Client: The target is the regulatory protein RecX from Treponema.

Target sequence: MQDEDSSSANVNPFSIADICSTSSDLVKIINSEGVSFVTRPDYFDEDDFDGLVGECGCPISDESLEALLNAVRIYEAECTASAYLYRAEHSRFQLELKLKKKGFLAFEINPALDYLMGIGLLDDERFARAWLNTRVISKKEGRNRLASELAQRGVSFKIVEDVLNEFFSEHSEEDICREALEKQLINRVDKSRLMRKMYRLGFSVSTVNICLEGLENITDSF

Starting minibinder: MSDDERAAAYAEALRAYRAEIYRLLMEYGRAESPESKMLVFGLYERTRDRFRAEFPEYAGQSD

The two are predicted to dock like this:
Amino acid sequence: MQDEDSSSANVNPFSIADICSTSSDLVKIINSEGVSFVTRPDYFDEDDFDGLVGECGCPISDESLEALLNAVRIYEAECTASAYLYRAEHSRFQLELKLKKKGFLAFEINPALDYLMGIGLLDDERFARAWLNTRVISKKEGRNRLASELAQRGVSFKIVEDVLNEFFSEHSEEDICREALEKQLINRVDKSRLMRKMYRLGFSVSTVNICLEGLENITDSF
Amino acid sequence: MSDDERAAAYAEALRAYRAEIYRLLMEYGRAESPESKMLVFGLYERTRDRFRAEFPEYAGQSD
């Protein structure tokens, strides 16, 4: 057995011993020490995965090592995001924030979340629907407030519009406004304060006025 | 510093950098918890960024 090469510029015991596919999208990369790394070929730039495969059995180049570490890091971001999604629906924006707090960088986060969107595990429209169903149990709010709340959670304006149009095709905003208005009238506030409060709850002036006219007709005997 | 002295300093620094990066890669692969992996990766990133800042010529080797 040779002694250590004293003239070597590359003190590198690391070489790729094997690359095993566990599925068409997932690979296990095993080094000469028996340590394994799991990722996806799609998390490598252009030719970097093929380059890694071509280096199998040889000391790994610096370029291939950096590509491997980057790809493994993206997969760790994917796994972390998947764990959040297992517990509840999330918007892409919410996951971006959670992954950044965990120490991931944008170039690691974006490919991972793109993958999860591509397989349907992450879906902003499904998140928005789930959020609306929960919100409407506890609060009586108008379209404008619900739109603002979804936008704050990172849902795009097109999805917000589509989801709210669907929701209000099945639910009367006038009925919701009437329920909210009845709660406010218990406090005997003046009309100006009432209109400001209803506006903050997300109702248009025209909708509130329609509801007030209906109530005035009913309550005139008091 | 002469061109020869700069080249010798770079070669020694590159050797030390490779040894440290390979050591950190092995630690990353052996780490069992996501928290341990994150700590080791943070050490890797700081080591890489320091080396690239000190030796910008390194980034030009890939092409």

Consultant: Every structure and binding outcome here is a computed prediction, with no measurement behind it.

Client: The first step is Arg30→Ile, in the binder's first helix, where arginine rests against the target's Val35. What happens?

Consultant: The variant is a poorer predicted binder, with no reliable placement on the target. Isoleucine would seem to suit valine, but the target's Glu33 is nearby and may favor a positive charge.

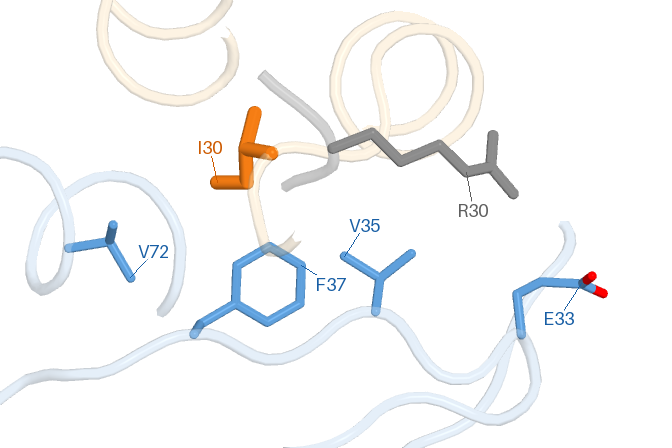
Arg30→Ile near the target's Glu33 and Val35, with the old side chain gray, the new one orange and target residues blue. Each close-up shows one of several predicted models, with close polar atoms joined by dashes; the discussion ignores those that don't recur across predictions.

Client: What about Tyr28→Ser with Met38→Val? Tyr28 touches the target's Val72, while Met38, in the second helix, meets its Arg73, Lys102, Gly103 and Phe104.

Consultant: Together they make a poorer predicted binder, lacking a dependable pose. Both side chains shrink, which probably costs packing, though neither can be blamed individually.

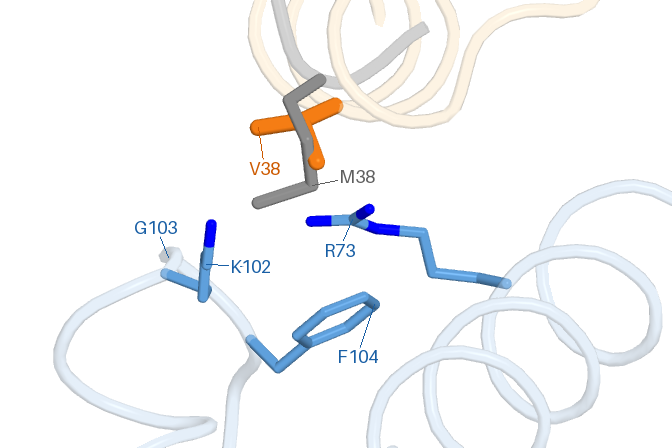
Met38→Val, overlaid on the earlier pose, beside the target's Arg73, Lys102, Gly103 and Phe104.

Client: And Arg18→Asn with Tyr28→Ile? These first-helix residues provide a salt bridge to the target's Asp62 and the contact with its Val72, respectively.

Consultant: This is a poorer predicted binder whose position is uncertain. Losing the charge, the aromatic ring or both could be responsible.

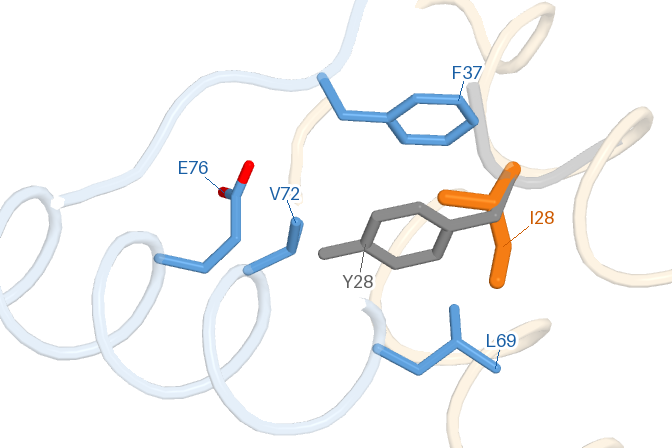
Tyr28→Ile, overlaid on the earlier pose, near the target's Phe37, Leu69, Val72 and Glu76.

Client: Suppose we pair Tyr22→His with Tyr28→His. Tyr22 lies against the target's Pro13 and Leu65 and hydrogen-bonds to its Ile60 backbone; Tyr28 meets its Val72.

Consultant: The result is a poorer predicted binder with no convincing fit. Smaller, more polar rings may cover these hydrophobic residues less well, but their effects cannot be separated.

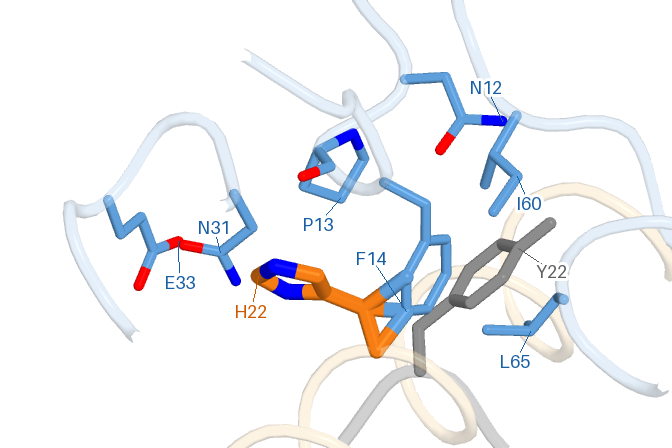
Tyr22→His among the target's Pro13, Phe14, Ile60 and Leu65.

Client: How does Arg30→Gly fare, at the position touching the target's Val35?

Consultant: It gives a poorer predicted binder, again without a trustworthy pose. Glycine removes the side chain and may also loosen the helix.

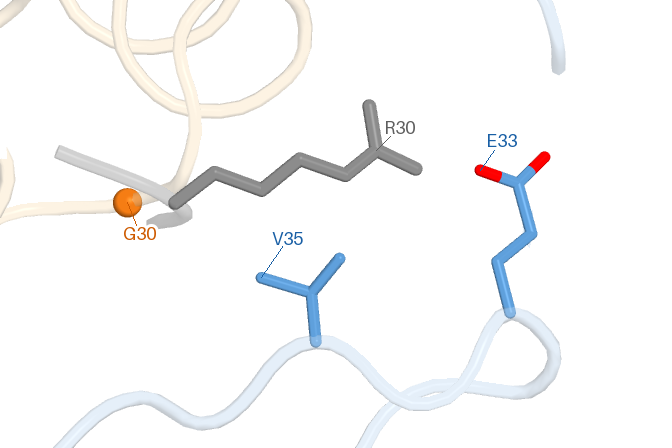
Arg30→Gly beside the target's Glu33 and Val35.

Client: Take Leu25→Phe with Lys37→Leu. In the first helix, Leu25 nestles among the target's Phe14, Phe37, Leu65 and Leu69; in the second, Lys37 touches its Glu76.

Consultant: That pair yields a poorer predicted binder that finds no clear position. Phenylalanine may crowd the hydrophobic pocket, or leucine may be a bad neighbor for an acid.

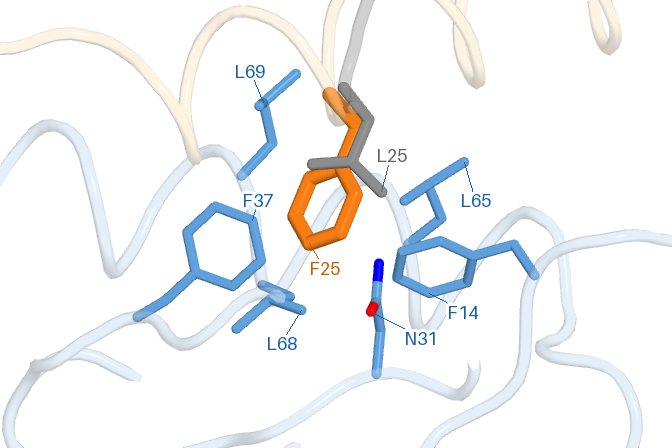
Leu25→Phe amid the target's Phe14, Phe37, Leu65 and Leu69.

Client: What about Leu14→Gln? This first-helix leucine only grazes the target's Asp62.

Consultant: It is a poorer predicted binder, and its placement is unresolved. So faint a contact does not explain that; leucine may support the binder's own fold.

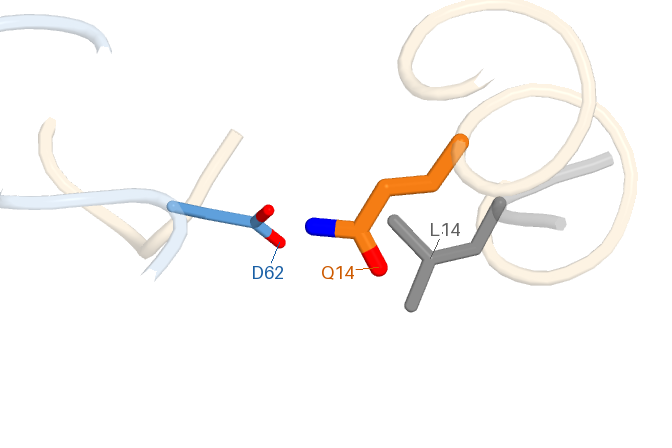
Leu14→Gln near the target's Asp62.

Client: In the second helix, consider Phe41→Tyr with Glu45→Arg. Phe41 leans on the target's Arg73, and Glu45 sits near its similarly charged Glu108.

Consultant: This is a far better predicted binder, and it becomes the current lead. Tyr41 keeps the Arg73 contact and hydrogen-bonds to Glu108, while Arg45 brushes the target's Leu105. The binder's Tyr28 gains a hydrogen bond to Arg73 and its Arg48 a salt bridge to the target's Glu66, although Met38 leaves the target's Lys102. Both the added hydroxyl and relief of charge repulsion plausibly help, but the credit cannot be divided.

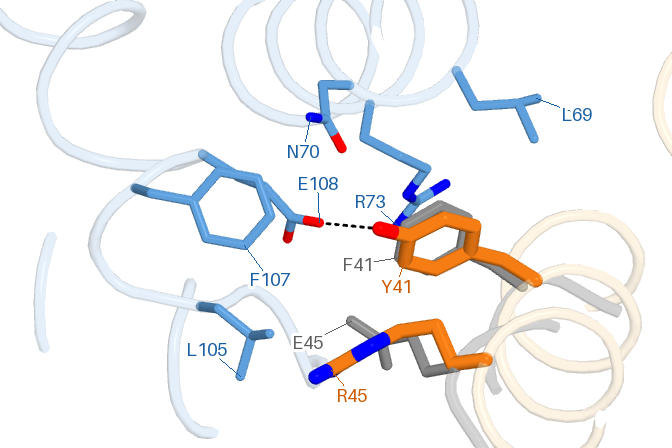
Phe41→Tyr and Glu45→Arg near the target's Arg73, Leu105 and Glu108.

Client: On that lead, what does Met26→Arg do? This first-helix methionine touches the target's Phe14, Asn31, Glu33 and Val35.

Consultant: It produces a better predicted binder and is carried forward. Arg26 forms a salt bridge with Glu33, hydrogen-bonds to the target backbone at Asn12 and Pro13, and still contacts Phe14. Arginine probably suits this spot because its stem packs while its tip finds polar partners. Elsewhere, the binder's Ile21 and Tyr44 reach the target's Leu65, and Lys37 forms a salt bridge with the target's Glu76.

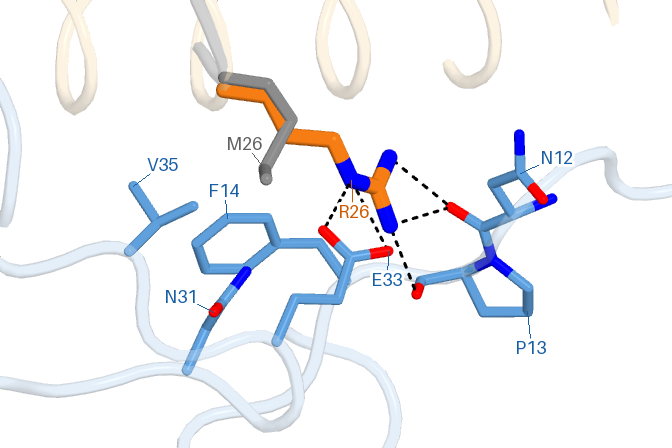
Met26→Arg beside the target's Asn12, Pro13, Phe14 and Glu33.

Client: And Arg52→Met, where the second helix has a salt bridge to the target's Glu66?

Consultant: The variant is about as good a predicted binder, so the current lead stays. Met52 makes no lasting target contact. The bridge may be dispensable because the binder's Arg48 also pairs with Glu66.

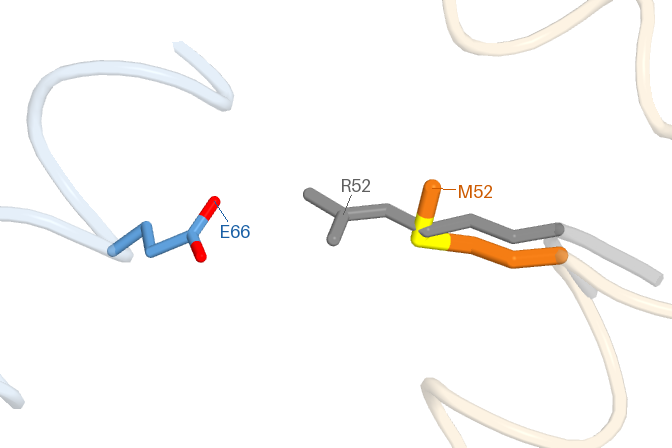
Arg52→Met near the target's Glu66.

Client: What of Arg26→Trp, at the residue linking to the target's Glu33 and its Asn12 and Pro13 backbone?

Consultant: Tryptophan makes it a poorer predicted binder. The ring rests against Asn12 and Glu33, but the backbone hydrogen bonds and salt bridge vanish, as does the bridge from the binder's Arg30 to Glu33. Bulk apparently cannot replace those polar links.

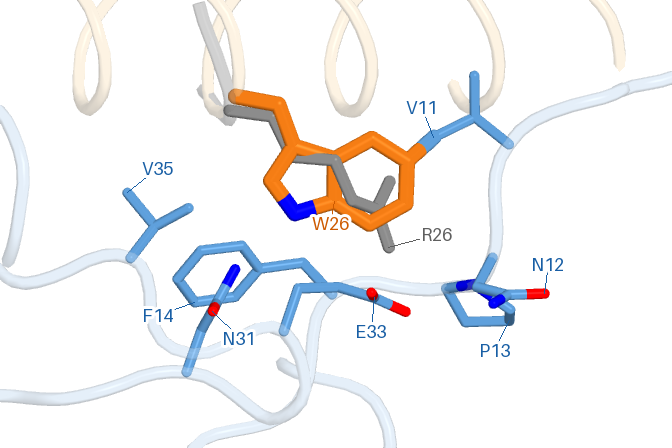
Arg26→Trp near the target's Asn12, Pro13, Phe14 and Glu33.

Client: How about Arg18→Tyr, at the salt bridge to the target's Asp62?

Consultant: That is a far poorer predicted binder. Tyr18 only skims the target's Val11 and Asp62. The binder's Ile21 and Tyr22 also lose the target's Leu65, and Leu25 loses the target's Phe37, suggesting that the bridge helps seat the first helix.

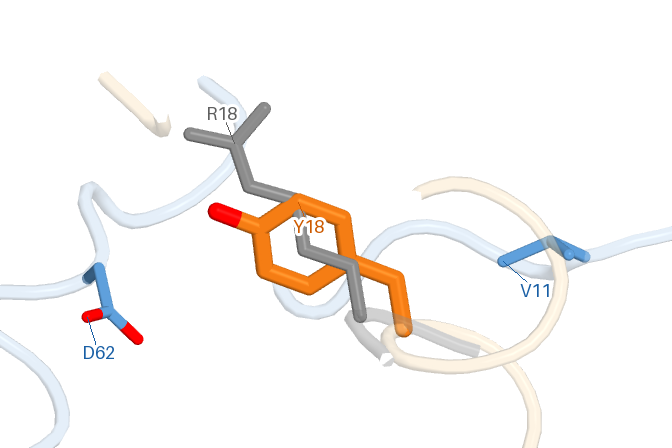
Arg18→Tyr beside the target's Val11 and Asp62.

Client: Next is Ile21→Thr, in the first helix, against the target's Leu65.

Consultant: A better predicted binder results, and it becomes the current lead. Thr21 still touches Leu65. The binder's Arg18, Leu25 and Lys37 gain packing with the target's Asp62, Leu68 and Glu76, respectively, while Tyr41 loses its hydrogen bond to the target's Glu108. The smaller side chain may let the helix settle more snugly.

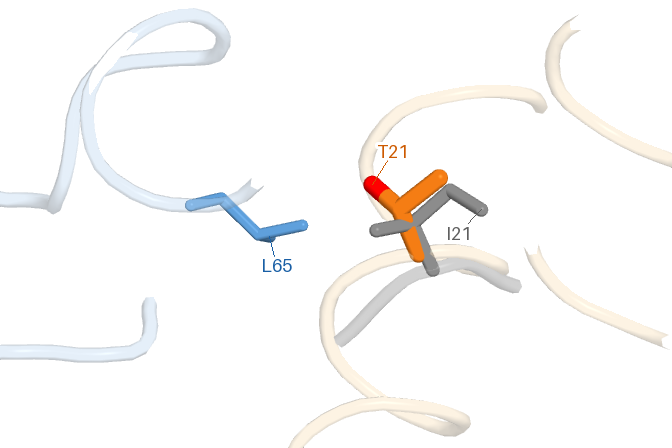
Ile21→Thr against the target's Leu65.

Client: What does Gly60→Ala do, in the binder's tail, where there is no persistent target contact?

Consultant: It is neither a better nor a poorer predicted binder to any clear degree, and is not kept. Alanine likewise stays off the target, which probably explains the indifference.

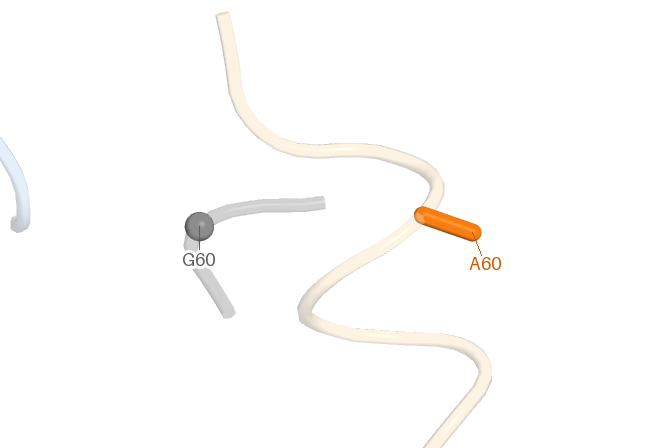
Gly60→Ala, with the old binder overlaid on the new pose and no target residue close enough to draw.

Client: And Tyr41→Glu? The tyrosine now lies against the target's Leu69 and Arg73 and hydrogen-bonds to its Asn70.

Consultant: The design becomes a far poorer predicted binder and adopts a different pose. Glu41 ends up against the target's Ser156 and Phe157, hydrogen-bonding to the latter's backbone. The original site probably needs the ring, and the target's Glu108 may repel an acid.

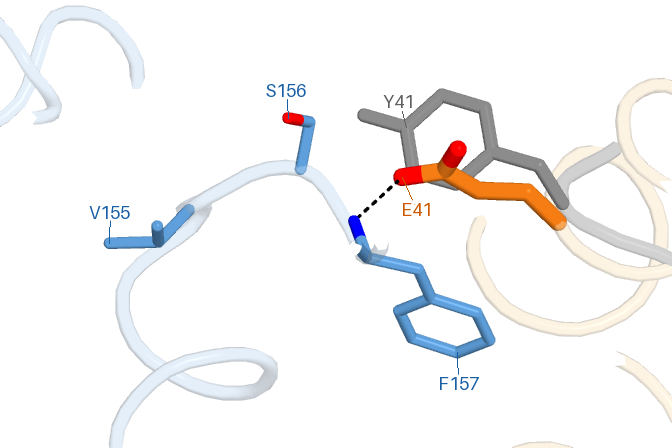
Tyr41→Glu, with the old binder overlaid on the new pose, near the target's Val155, Ser156 and Phe157.

Client: Suppose Arg30→Ile is combined with Gly60→Ala. In the current lead, Arg30 bridges to the target's Glu33 and touches its Val35, while Gly60 has no stable partner.

Consultant: The combination is a far poorer predicted binder. Ile30 retains Val35 but loses the bridge, and Ala60 remains unengaged. The binder's Lys37 also loses its bridge to the target's Glu76, though Tyr41 regains its hydrogen bond to the target's Glu108. Since Gly60→Ala alone changes little, the substitution at 30 is the likely cause.

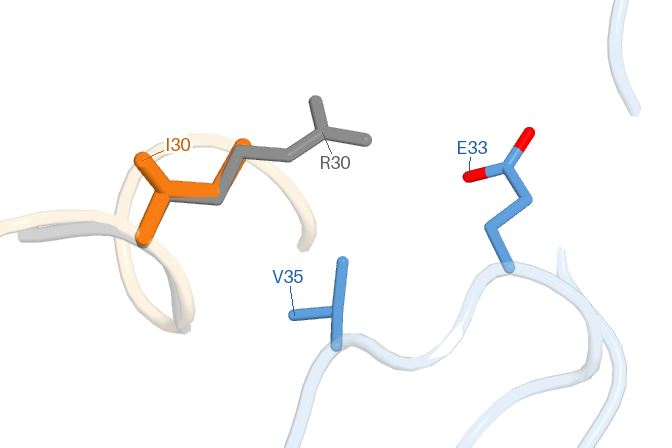
Arg30→Ile near the target's Glu33 and Val35.

Client: What about Arg30→Ile with Ser62→Asp? Arg30 has those same partners, and Ser62, in the tail, has no regular target contact.

Consultant: This too is a far poorer predicted binder. Ile30 keeps only Val35, and the binder's new Asp62 just brushes the target's own Asp62. The binder's Leu25, Arg26 and Lys37 lose links to the target's Leu68, Asn12 and Glu76, respectively. The missing arginine fits the earlier steps, although repulsion between the aspartates could contribute.

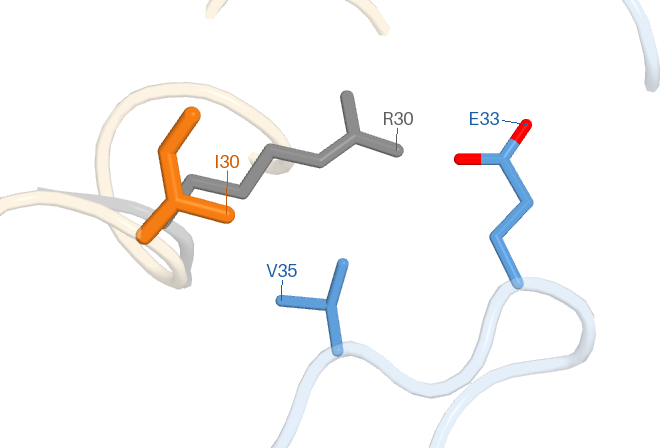
Arg30→Ile beside the target's Glu33 and Val35.

Client: Which design comes out best?

Consultant: The one carrying Ile21→Thr, Met26→Arg, Phe41→Tyr and Glu45→Arg. It is a far better predicted binder than the starting design, with a confidently modelled interface.

Final sequence: MSDDERAAAYAEALRAYRAETYRLLREYGRAESPESKMLVYGLYRRTRDRFRAEFPEYAGQSD

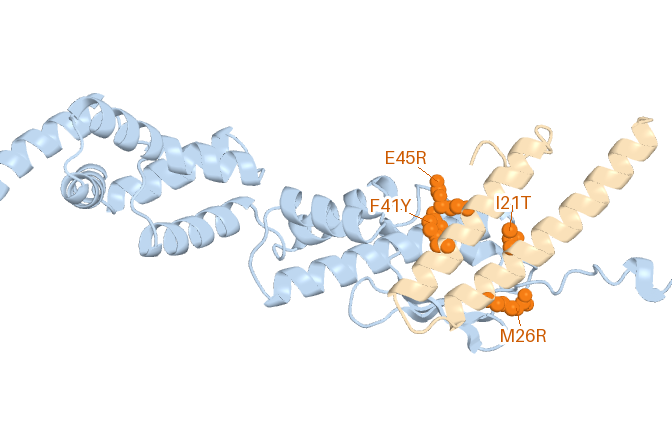
The final complex, with the target pale blue, the binder pale orange and side chains that differ from the start as orange spheres.

Client: So what does this target want from a binder?

Consultant: The predictions favor a hydrophobic center flanked by positive charges. The binder's Leu25 fills the pocket around the target's Phe14, Phe37, Leu65, Leu68 and Leu69. Tyrosines at binder positions 22, 28, 41 and 44 cover the surrounding surface, Met38 reaches the target's Phe104, and threonine is preferred over isoleucine at 21. Several of these residues are varied only in pairs, and Tyr44 not at all, so their individual requirements are less certain.

Around that center, the predictions favor arginine at binder position 18 for the target's Asp62, and at 26 and 30 for its Glu33. The binder's Lys37 and Arg48 complement the target's Glu76 and Glu66, while positions 52 and 60 look more tolerant. They argue against uncharged replacements at 18, 26 or 30, glutamine at 14, glutamate at 41, and probably an acid at 45 near the target's Glu108.